# Binding an antibody Fv to a weevil fatty acid-binding protein

The surface this binder covers brings together aromatic side chains from a helix and nearby strands, a cluster of arginines, and loops containing glycine and proline. It belongs to fatty acid-binding protein, liver-like isoform X1, from Dryophthorinae. The binder is an antibody Fv, made of a heavy and a light variable domain.

Target sequence: MGLEGKYEEVKSEGFEAFFKALSAGRPEGQQPRGPPKTPNKSLSISINGDQVTVDRGEEFKPTYTLNKEVDVQGLGGKPVKTKAALAGDQLTVESTDENGTFKRVYALAGSELTVTYSSSKSGVPQATRVFKKL

Starting design: VH: EVQLLESGGGLVRPGGSLRLSCAASEFTFGRYLMVWVRQAPGKGLEWVSAISGDGSSTYYADSVKSRFTISRDNSKNTLYLQMNSLRAEDTAVYYCARLDPDTFYGFDLWGRGTLVTVSS VL: QSVLTQPPSVSAAPGQKVAVSCSGSSSDPDFFIVSWYQQLPGTAPKLLIYDNDYRASGIPDRFSGSKSGTSATLGITGLQTGDEADYYCGTPDFFSTSMVFGGGTRLTVL

Structure prediction before any mutation:
Amino acid sequence: MGLEGKYEEVKSEGFEAFFKALSAGRPEGQQPRGPPKTPNKSLSISINGDQVTVDRGEEFKPTYTLNKEVDVQGLGGKPVKTKAALAGDQLTVESTDENGTFKRVYALAGSELTVTYSSSKSGVPQATRVFKKL
Amino acid sequence: EVQLLESGGGLVRPGGSLRLSCAASEFTFGRYLMVWVRQAPGKGLEWVSAISGDGSSTYYADSVKSRFTISRDNSKNTLYLQMNSLRAEDTAVYYCARLDPDTFYGFDLWGRGTLVTVSS
Amino acid sequence: QSVLTQPPSVSAAPGQKVAVSCSGSSSDPDFFIVSWYQQLPGTAPKLLIYDNDYRASGIPDRFSGSKSGTSATLGITGLQTGDEADYYCGTPDFFSTSMVFGGGTRLTVL
């Protein structure tokens, strides 16, 4: 069964604090409204040899080559060096530029996939999404 | 009135320097992340630089990195942009703007802009 | 060459409606947070919509925003000649610690 399959989100945590910290210098005690409304709650992972696709829905389904650094174009037009590693039921995707590292960890335990978002920037707490395997 | 007012623009030769100021009034300046956004004649908006409310973090577009320095003096409610090694492509109206702390991303107050012309 | 793409122009008659698109095809939809700005001729930008679909203070409800995946849309109904302006979308890039504007869309009210 493994990591490959379809998933539906059952909860998310920590995004308010994560976005607050990433916005750099936003005062303590001010609360933005949580994550953007209507996030795509579906996720599917497919694996073909050393190729892993994480499909988040229309127009966003990145494919990573395991253990190979690739450039992914960021919103500012600047390539972001990205590498992925699979170890058992855990996929780690790490994106790096001159300002730091952003990391996604997809970890399956039983039928529960936990996706953890973290940054190398000091003081940025983790955020998580939890999915149930369908 | 809650406002931002830029100053310090002018005509400068390539390789020269200018320092822009943005004076804030009637709000708690130190609570706001501030940005500089520029607009070349007849062109769109281009983000230039950002600084956190307490001044501890600074961010720059690649096109200005190492040449421009953003800073702030919260005791004077003033934002600065030191521009060195100016090039013709730096010619633009420079706006300062504040990030609304109640949003994830929304610049709710903009200055009127100050024109920088880099020409021989 | 901007990764935040807008059509260069749109037009419609007074009283009609129009939609302005903004597409960030290489962005992560979980981190695509869009604001919209109106720039009337000779003036500074003005915030219309923040955080995808919330109207800024004082903005009439004929302006609306929406987002689907990595595409965002500004909707304007009941067009008035005073709506003739340039419209910009903007979004942060949390991964490269930068901020991005679209190329702008010129609205003409015929």
């Amino acid at each position: 069964m493994g990591l490959e399959g379809k998933y539906e989100e059952v909860k998310s945590e920590g995004f308010e604090a994560f976005f607050k910290a990433l916005s750099a210098g936003r005062p303590e005690g001010q609360q933005p409204r949580g994550p953007p409304k209507t996030p795509n709650k579906s996720l599917s992972i497919s694996i073909n040899g050393d190729q892993v696709t994480v499909d988040r829905g229309e127009e966003f389904k990145p494919t990573y080559t395991l253990n190979k650094e690739v450039d992914v174009q960021g919103l500012g037009g600047k390539p972001v060096k990205t590498k992925a590693a699979l170890a058992g039921d855990q996929l780690t995707v790490e994106s790096t530029d001159e300002n730091g590292t952003f990391k996604r960890v997809y970890a399956l335990a039983g039928s529960e996939l936990t996706v953890t978002y973290s940054s190398s920037k000091s003081g940025v707490p983790q955020a998580t999404r939890v999915f149930k395997k369908l | 009135e809650v406002q931002l007012l830029e100053s310090g623009g002018g005509l400068v030769r390539p390789g020269g320097s200018l320092r822009l100021s943005c004076a804030a009034s009637e709000f708690t300046f130190g609570r706001y992340l501030m940005v500089w956004v520029r607009q070349a004649p007849g062109k769109g908006l281009e983000w230039v630089s950002a600084i956190s409310g307490d001044g501890s973090s600074t961010y720059y577009a690649d096109s200005v990195k190492s040449r421009f320095t953003i800073s702030r003096d919260n005791s004077k409610n003033t934002l600065y942009l030191q521009m060195n090694s100016l090039r013709a492509e730096d010619t633009a109206v420079y706006y300062c703007a504040r990030l609304d702390p109640d949003t994830f991303y929304g610049f709710d107050l903009w200055g009127r802009g100050t024109l920088v012309t880099v020409s021989s | 060459q901007s990764v935040l793409t807008q059509p260069p122009s749109v037009s419609a008659a007074p009283g009609q409606k129009v939609a302005v698109s903004c597409s960030g095809s290489s962005s992560d939809p979980d981190f695509f947070i869009v604001s919209w700005y109106q720039q009337l001729p000779g003036t500074a930008p003005k915030l219309l919509i923040y955080d995808n679909d919330y109207r800024a203070s004082g903005i009439p409800d004929r302006f609306s925003g929406s987002k689907s995946g990595t595409s965002a849309t500004l909707g304007i109904t009941g067009l008035q000649t005073g709506d003739e302006a340039d419209y910009y979308c903007g979004t942060p890039d949390f991964f490269s610690t930068s901020m991005v504007f679209g190329g702008g869309t010129r609205l003409t009210v015929l």

Numbering runs sequentially along each chain, with no antibody scheme. Binder residues are always labelled heavy or light, and all others belong to the target.

At the start, the light chain's CDR-L1 and CDR-L3 loops meet target F18, F19, L22, L75 and F102, and CDR-L1 also reaches R56, R104 and R129. The heavy chain's CDR-H3 lies along the target loop from R26 to P35.

Each trial applies substitutions to the working design, meaning the best design so far, and is compared with it. All structures and changes in binding described here are predicted, not measured.

## CDR-H3 and the aromatic patch

Trial 1 combines heavy D102Y, heavy F104E and light S26Q, and the predicted binding outcome is a loss. Heavy D102 and light S26 only graze the target, whereas heavy F104 rests against F19, P32, G34 and P35 and makes a backbone hydrogen bond to R26. Putting a carboxylate on that nonpolar surface is a plausible cause. However, the variant cannot be placed reliably, and the substitutions are not tested separately.

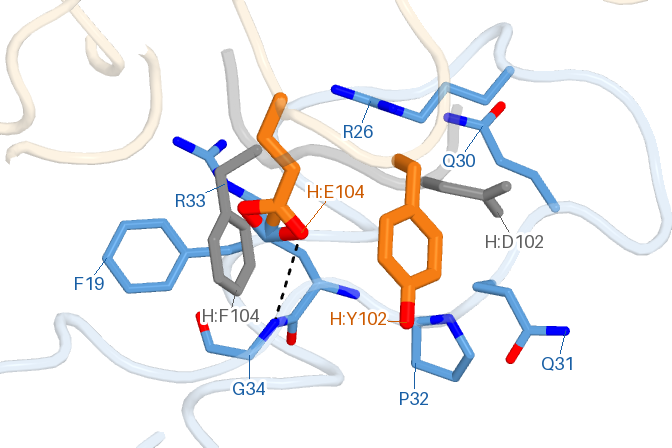
Heavy F104E and D102Y are shown near target F19, R26 and Q30 to G34, with old side chains gray, new ones orange and target residues blue. These views use one predicted model apiece and draw its polar contacts as dashes; some don't hold up in repeat predictions, and the text doesn't count them.

When it comes to light F31V, in trial 2, predicted binding gets worse. The original ring sits among target F18, F19, F102 and Y117. The variant's position is uncertain, but a short, branched valine probably cannot fill the space between these aromatic side chains.

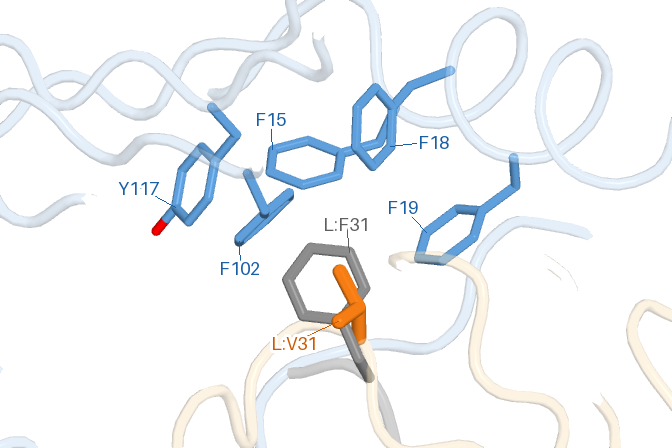
Light F31V is shown among target F15, F18, F19, F102 and Y117.

Swapping in heavy D102M and light V100D in trial 3 is expected to leave binding about equally good. The methionine settles against Q30, which the aspartate only brushed. Light position 100 exchanges a nonpolar contact with L75 for a salt bridge to K78, while light V3 and light S27 also shift their contacts from L75 to its neighbors. Gains and losses appear to cancel, and the working design is unchanged.

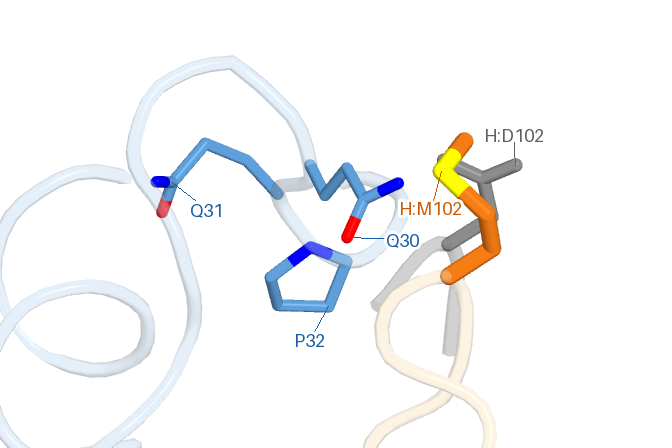
Heavy D102M is shown beside target Q30, Q31 and P32.

## CDR-L3 and the arginine cluster

For trial 4, with heavy T103D, light D93Y and light V100A, the computed outcome is a loss. In the working design, heavy T103 makes a backbone hydrogen bond to R26. Both light residues touch L75, and light D93 also hydrogen bonds to its backbone. Tyrosine may disrupt that bond and alanine may leave a gap, though there is no dependable model to confirm either.

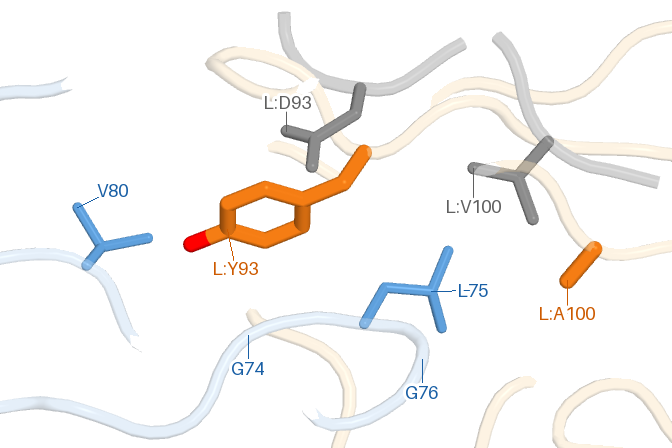
Light D93Y and V100A are shown with target G74, L75, G76 and V80.

With light F94L alone, in trial 5, modelled binding gets worse. The phenylalanine lies against F19 and L22 on the target helix, and the variant has no clear placement. Since leucine is also hydrophobic, the result suggests that this site needs the size or flat face of the ring.

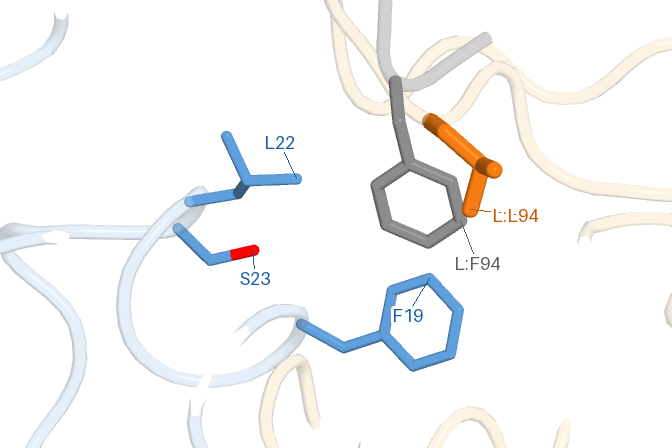
Light F94L is shown next to target F19, L22 and S23.

Introducing heavy P101I, light D30K and light S98W in trial 6 is predicted to give a far weaker binder. Light D30 forms salt bridges with R56 and R129 and a hydrogen bond with Y117, so lysine would bring positive charge into an already positive site. Repulsion is a likely explanation, although no reliable structure emerges. The other changes may contribute: heavy P101 contacts R26 and Q30, while light S98 has no steady partner but gains considerable bulk.

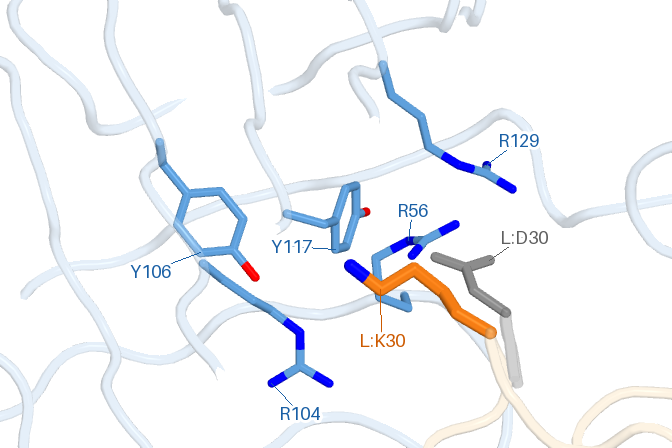
Light D30K, with the variant laid onto the earlier design's pose, is shown near target R56, R104, Y106, Y117 and R129.

## Around target L75 and F102

In trial 7, the predicted outcome for light S27M is a gain. The serine touched L75, and the methionine lies against G76. Glycine leaves its backbone accessible, which may suit a long, flexible side chain.

Contacts also shift elsewhere. Heavy L33 meets A24, light S25 meets E59, and light S26 makes a backbone hydrogen bond to Q73. Meanwhile, light D93 loses its hydrogen bond to L75, light V3 leaves L75, and heavy D62 no longer presses against K78. The benefit may therefore include a resettling of the interface. Light M27 enters the working design.

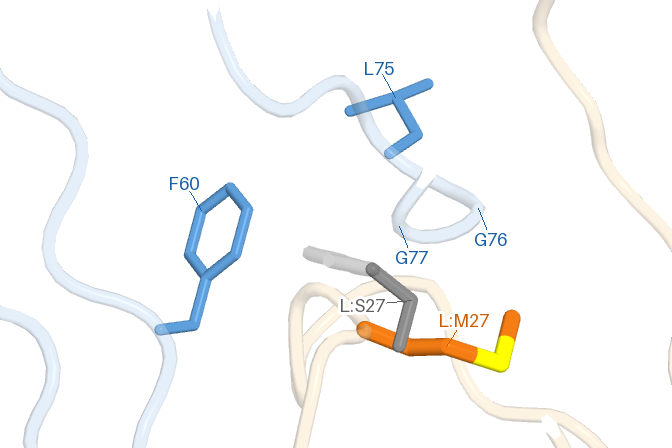
Light S27M is shown with target F60, L75, G76 and G77.

As for light S26D with light F95Y, in trial 8, computed binding gets worse. Light F95 is surrounded by target V80, S95, T96, D97 and F102. Tyrosine keeps D97 and F102, adds L75 and hydrogen bonds to the G100 backbone, but loses the rest. Light position 26 still touches Q73 without its backbone hydrogen bond, and light D28 loses a backbone bond to L75. These losses apparently outweigh the new contacts, which include a salt bridge from heavy D62 to K78.

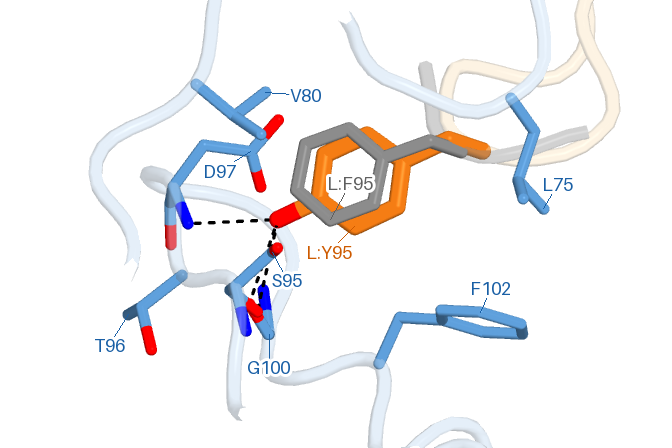
Light F95Y is shown among target L75, V80, S95, T96, D97, G100 and F102.

Swapping in heavy Y105W and light M27Y in trial 9 leaves a much weaker binder in the prediction. Heavy Y105 rests on S23 and light M27 on G76, and both replacements are bulkier. Either could crowd a close contact, but the variant cannot be positioned well enough to tell.

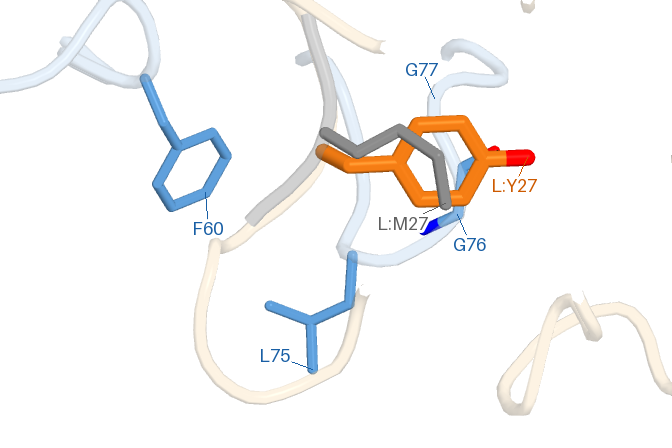
Light M27Y is shown beside target F60, L75, G76 and G77.

Trial 10 pairs heavy P101F with light F31I, and the modelled outcome is a large loss. At this stage heavy P101 touches P27, while light F31 contacts L75 as well as its aromatic partners. No trustworthy complex results. Losing the ring at light position 31 probably hurts as it does in trial 2, and a large side chain at heavy position 101 may add to the cost.

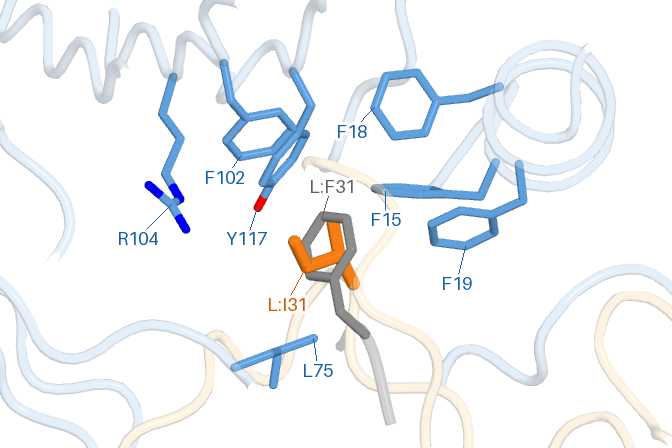
Light F31I is shown among target F15, F18, F19, L75, F102, R104 and Y117.

When trial 11 brings in light M27S and light T97Q, predicted binding gets far worse. The first substitution undoes the gain of trial 7 by removing the methionine from G76. The second lengthens a side chain that hydrogen bonds to K121 and may spoil that geometry. With no settled structure and no separate test, the glutamine's share is unknown.

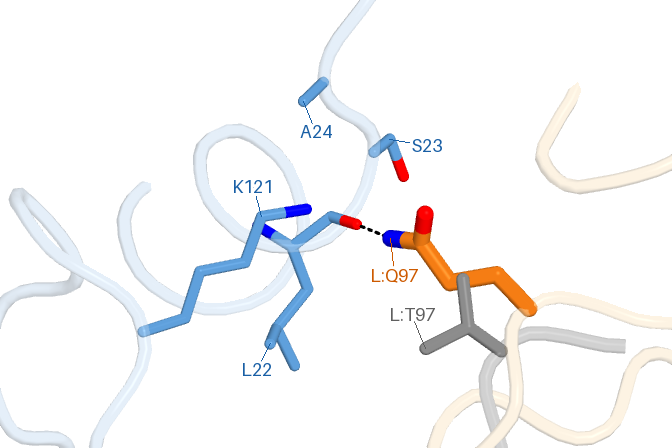
Light T97Q is shown near target L22, S23, A24 and K121.

## The target's R26 loop and neighboring helix

Introducing heavy P101G and light I33F in trial 12 is expected to give a stronger binder. Heavy position 101 trades its contact with P27 for a backbone hydrogen bond to R26, and light position 33 shifts from P36 to F19. Glycine may let CDR-H3 relax, which would fit the poor results of the variants carrying isoleucine or phenylalanine there. The new ring may also extend the aromatic packing. Neither substitution is isolated, and both are carried forward.

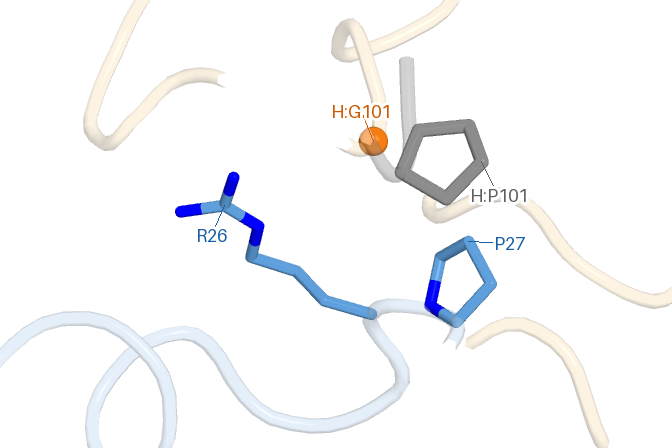
Heavy P101G is shown beside target R26 and P27.

For heavy L99N, light F31Y and light F95M, in trial 13, the computed outcome is a gain. Heavy position 99 gives up its contact with R26 and only skims S23. Light Y31 keeps all the partners of the phenylalanine it replaces. Light M95 retains target V80, S95, D97 and F102 while releasing L75 and T96.

Elsewhere, salt bridges form between heavy R31 and E28 and between heavy D62 and K78, while backbone hydrogen bonds to R26 and L75 disappear. The contacts do not reveal which substitution helps. All three join the working design.

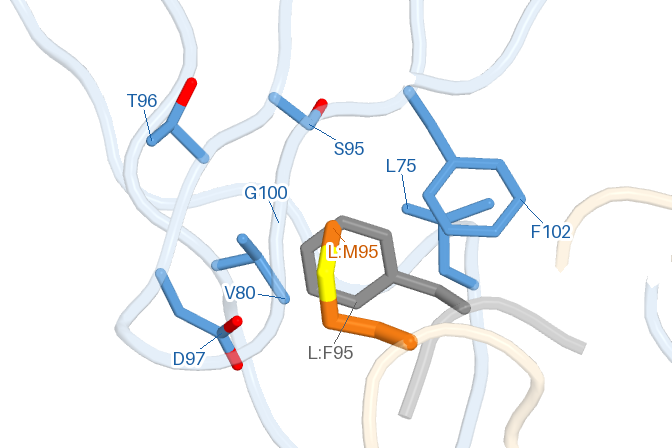
Light F95M is shown among target L75, V80, S95, T96, D97, G100 and F102.

## Charged sites at the center and rim

With heavy Y32N, heavy T103N and light D30Y, in trial 14, modelled binding gets far worse. In the working design, light D30 pairs with R56, R104 and R129 and hydrogen bonds to Y117. Tyrosine removes the charge and adds bulk, a likely cost that echoes trial 6. The heavy substitutions may also disturb the contacts of heavy Y32 with P27 and heavy T103 with F19, and the variant's arrangement is unresolved.

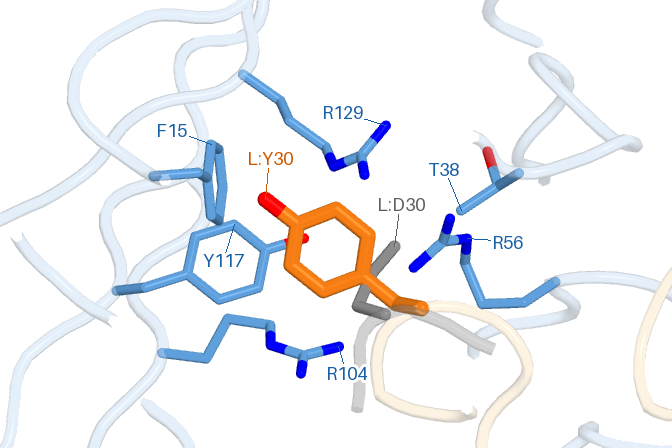
Light D30Y, with the variant laid onto the earlier design's pose, is shown near target F15, T38, R56, R104, Y117 and R129.

Swapping in light S96R in trial 15 is predicted to leave a roughly equal binder. The serine scarcely reaches target N99, whereas arginine forms a salt bridge with D97 and hydrogen bonds to the backbones of K78 and P79. It also lies against the positive K78, and heavy R31 loses its salt bridge to E28. These costs may offset the added bonds, and the substitution is not kept.

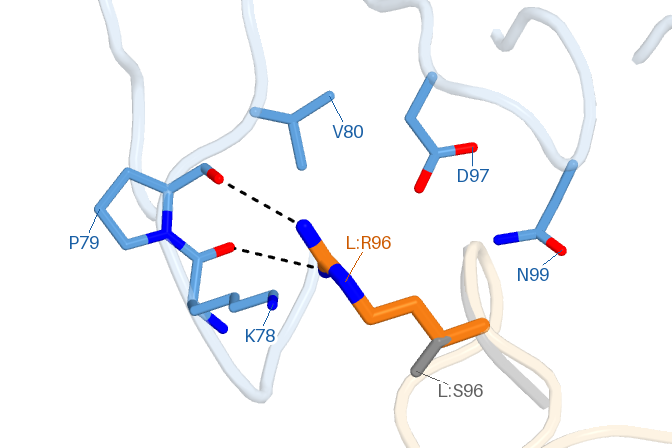
Light S96R is shown with target K78, P79, V80, D97 and N99.

## The whole interface

The best design overall comes from trial 13 and is predicted to bind far better than the start, with a confidently modelled interface. It carries heavy L99N and P101G together with light S27M, F31Y, I33F and F95M.

Final design: VH: EVQLLESGGGLVRPGGSLRLSCAASEFTFGRYLMVWVRQAPGKGLEWVSAISGDGSSTYYADSVKSRFTISRDNSKNTLYLQMNSLRAEDTAVYYCARNDGDTFYGFDLWGRGTLVTVSS VL: QSVLTQPPSVSAAPGQKVAVSCSGSSMDPDYFFVSWYQQLPGTAPKLLIYDNDYRASGIPDRFSGSKSGTSATLGITGLQTGDEADYYCGTPDFMSTSMVFGGGTRLTVL

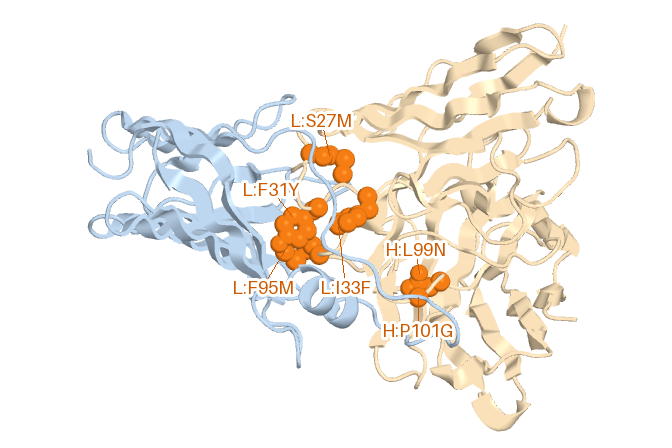
The final complex is shown with the target pale blue, the binder pale orange and the side chains that differ from the start as orange spheres.

The predictions favor an interface carried mainly by CDR-L1 and CDR-L3. Light positions 31 and 94 do best with aromatic rings against the patch around target F19 and F102, and light position 27 benefits from methionine against G76. Single substitutions support each of these preferences.

With less certainty, because the changes come in groups, the predictions favor aspartate at light position 30 facing the arginine cluster, where the untested light D28 also pairs with R104. They likewise favor designs with phenylalanine at light 33, methionine at light 95, asparagine at heavy 99 and glycine at heavy 101.

The changes to avoid, on these predictions, are smaller aliphatic side chains at light 31 or 94 and, more tentatively, positive charge or bulk at light 30, large side chains at heavy 101, and an acid at heavy 104. New salt bridges around target K78 bring no net predicted gain, so the priority is to fill the aromatic patch and keep negative charge facing the arginines.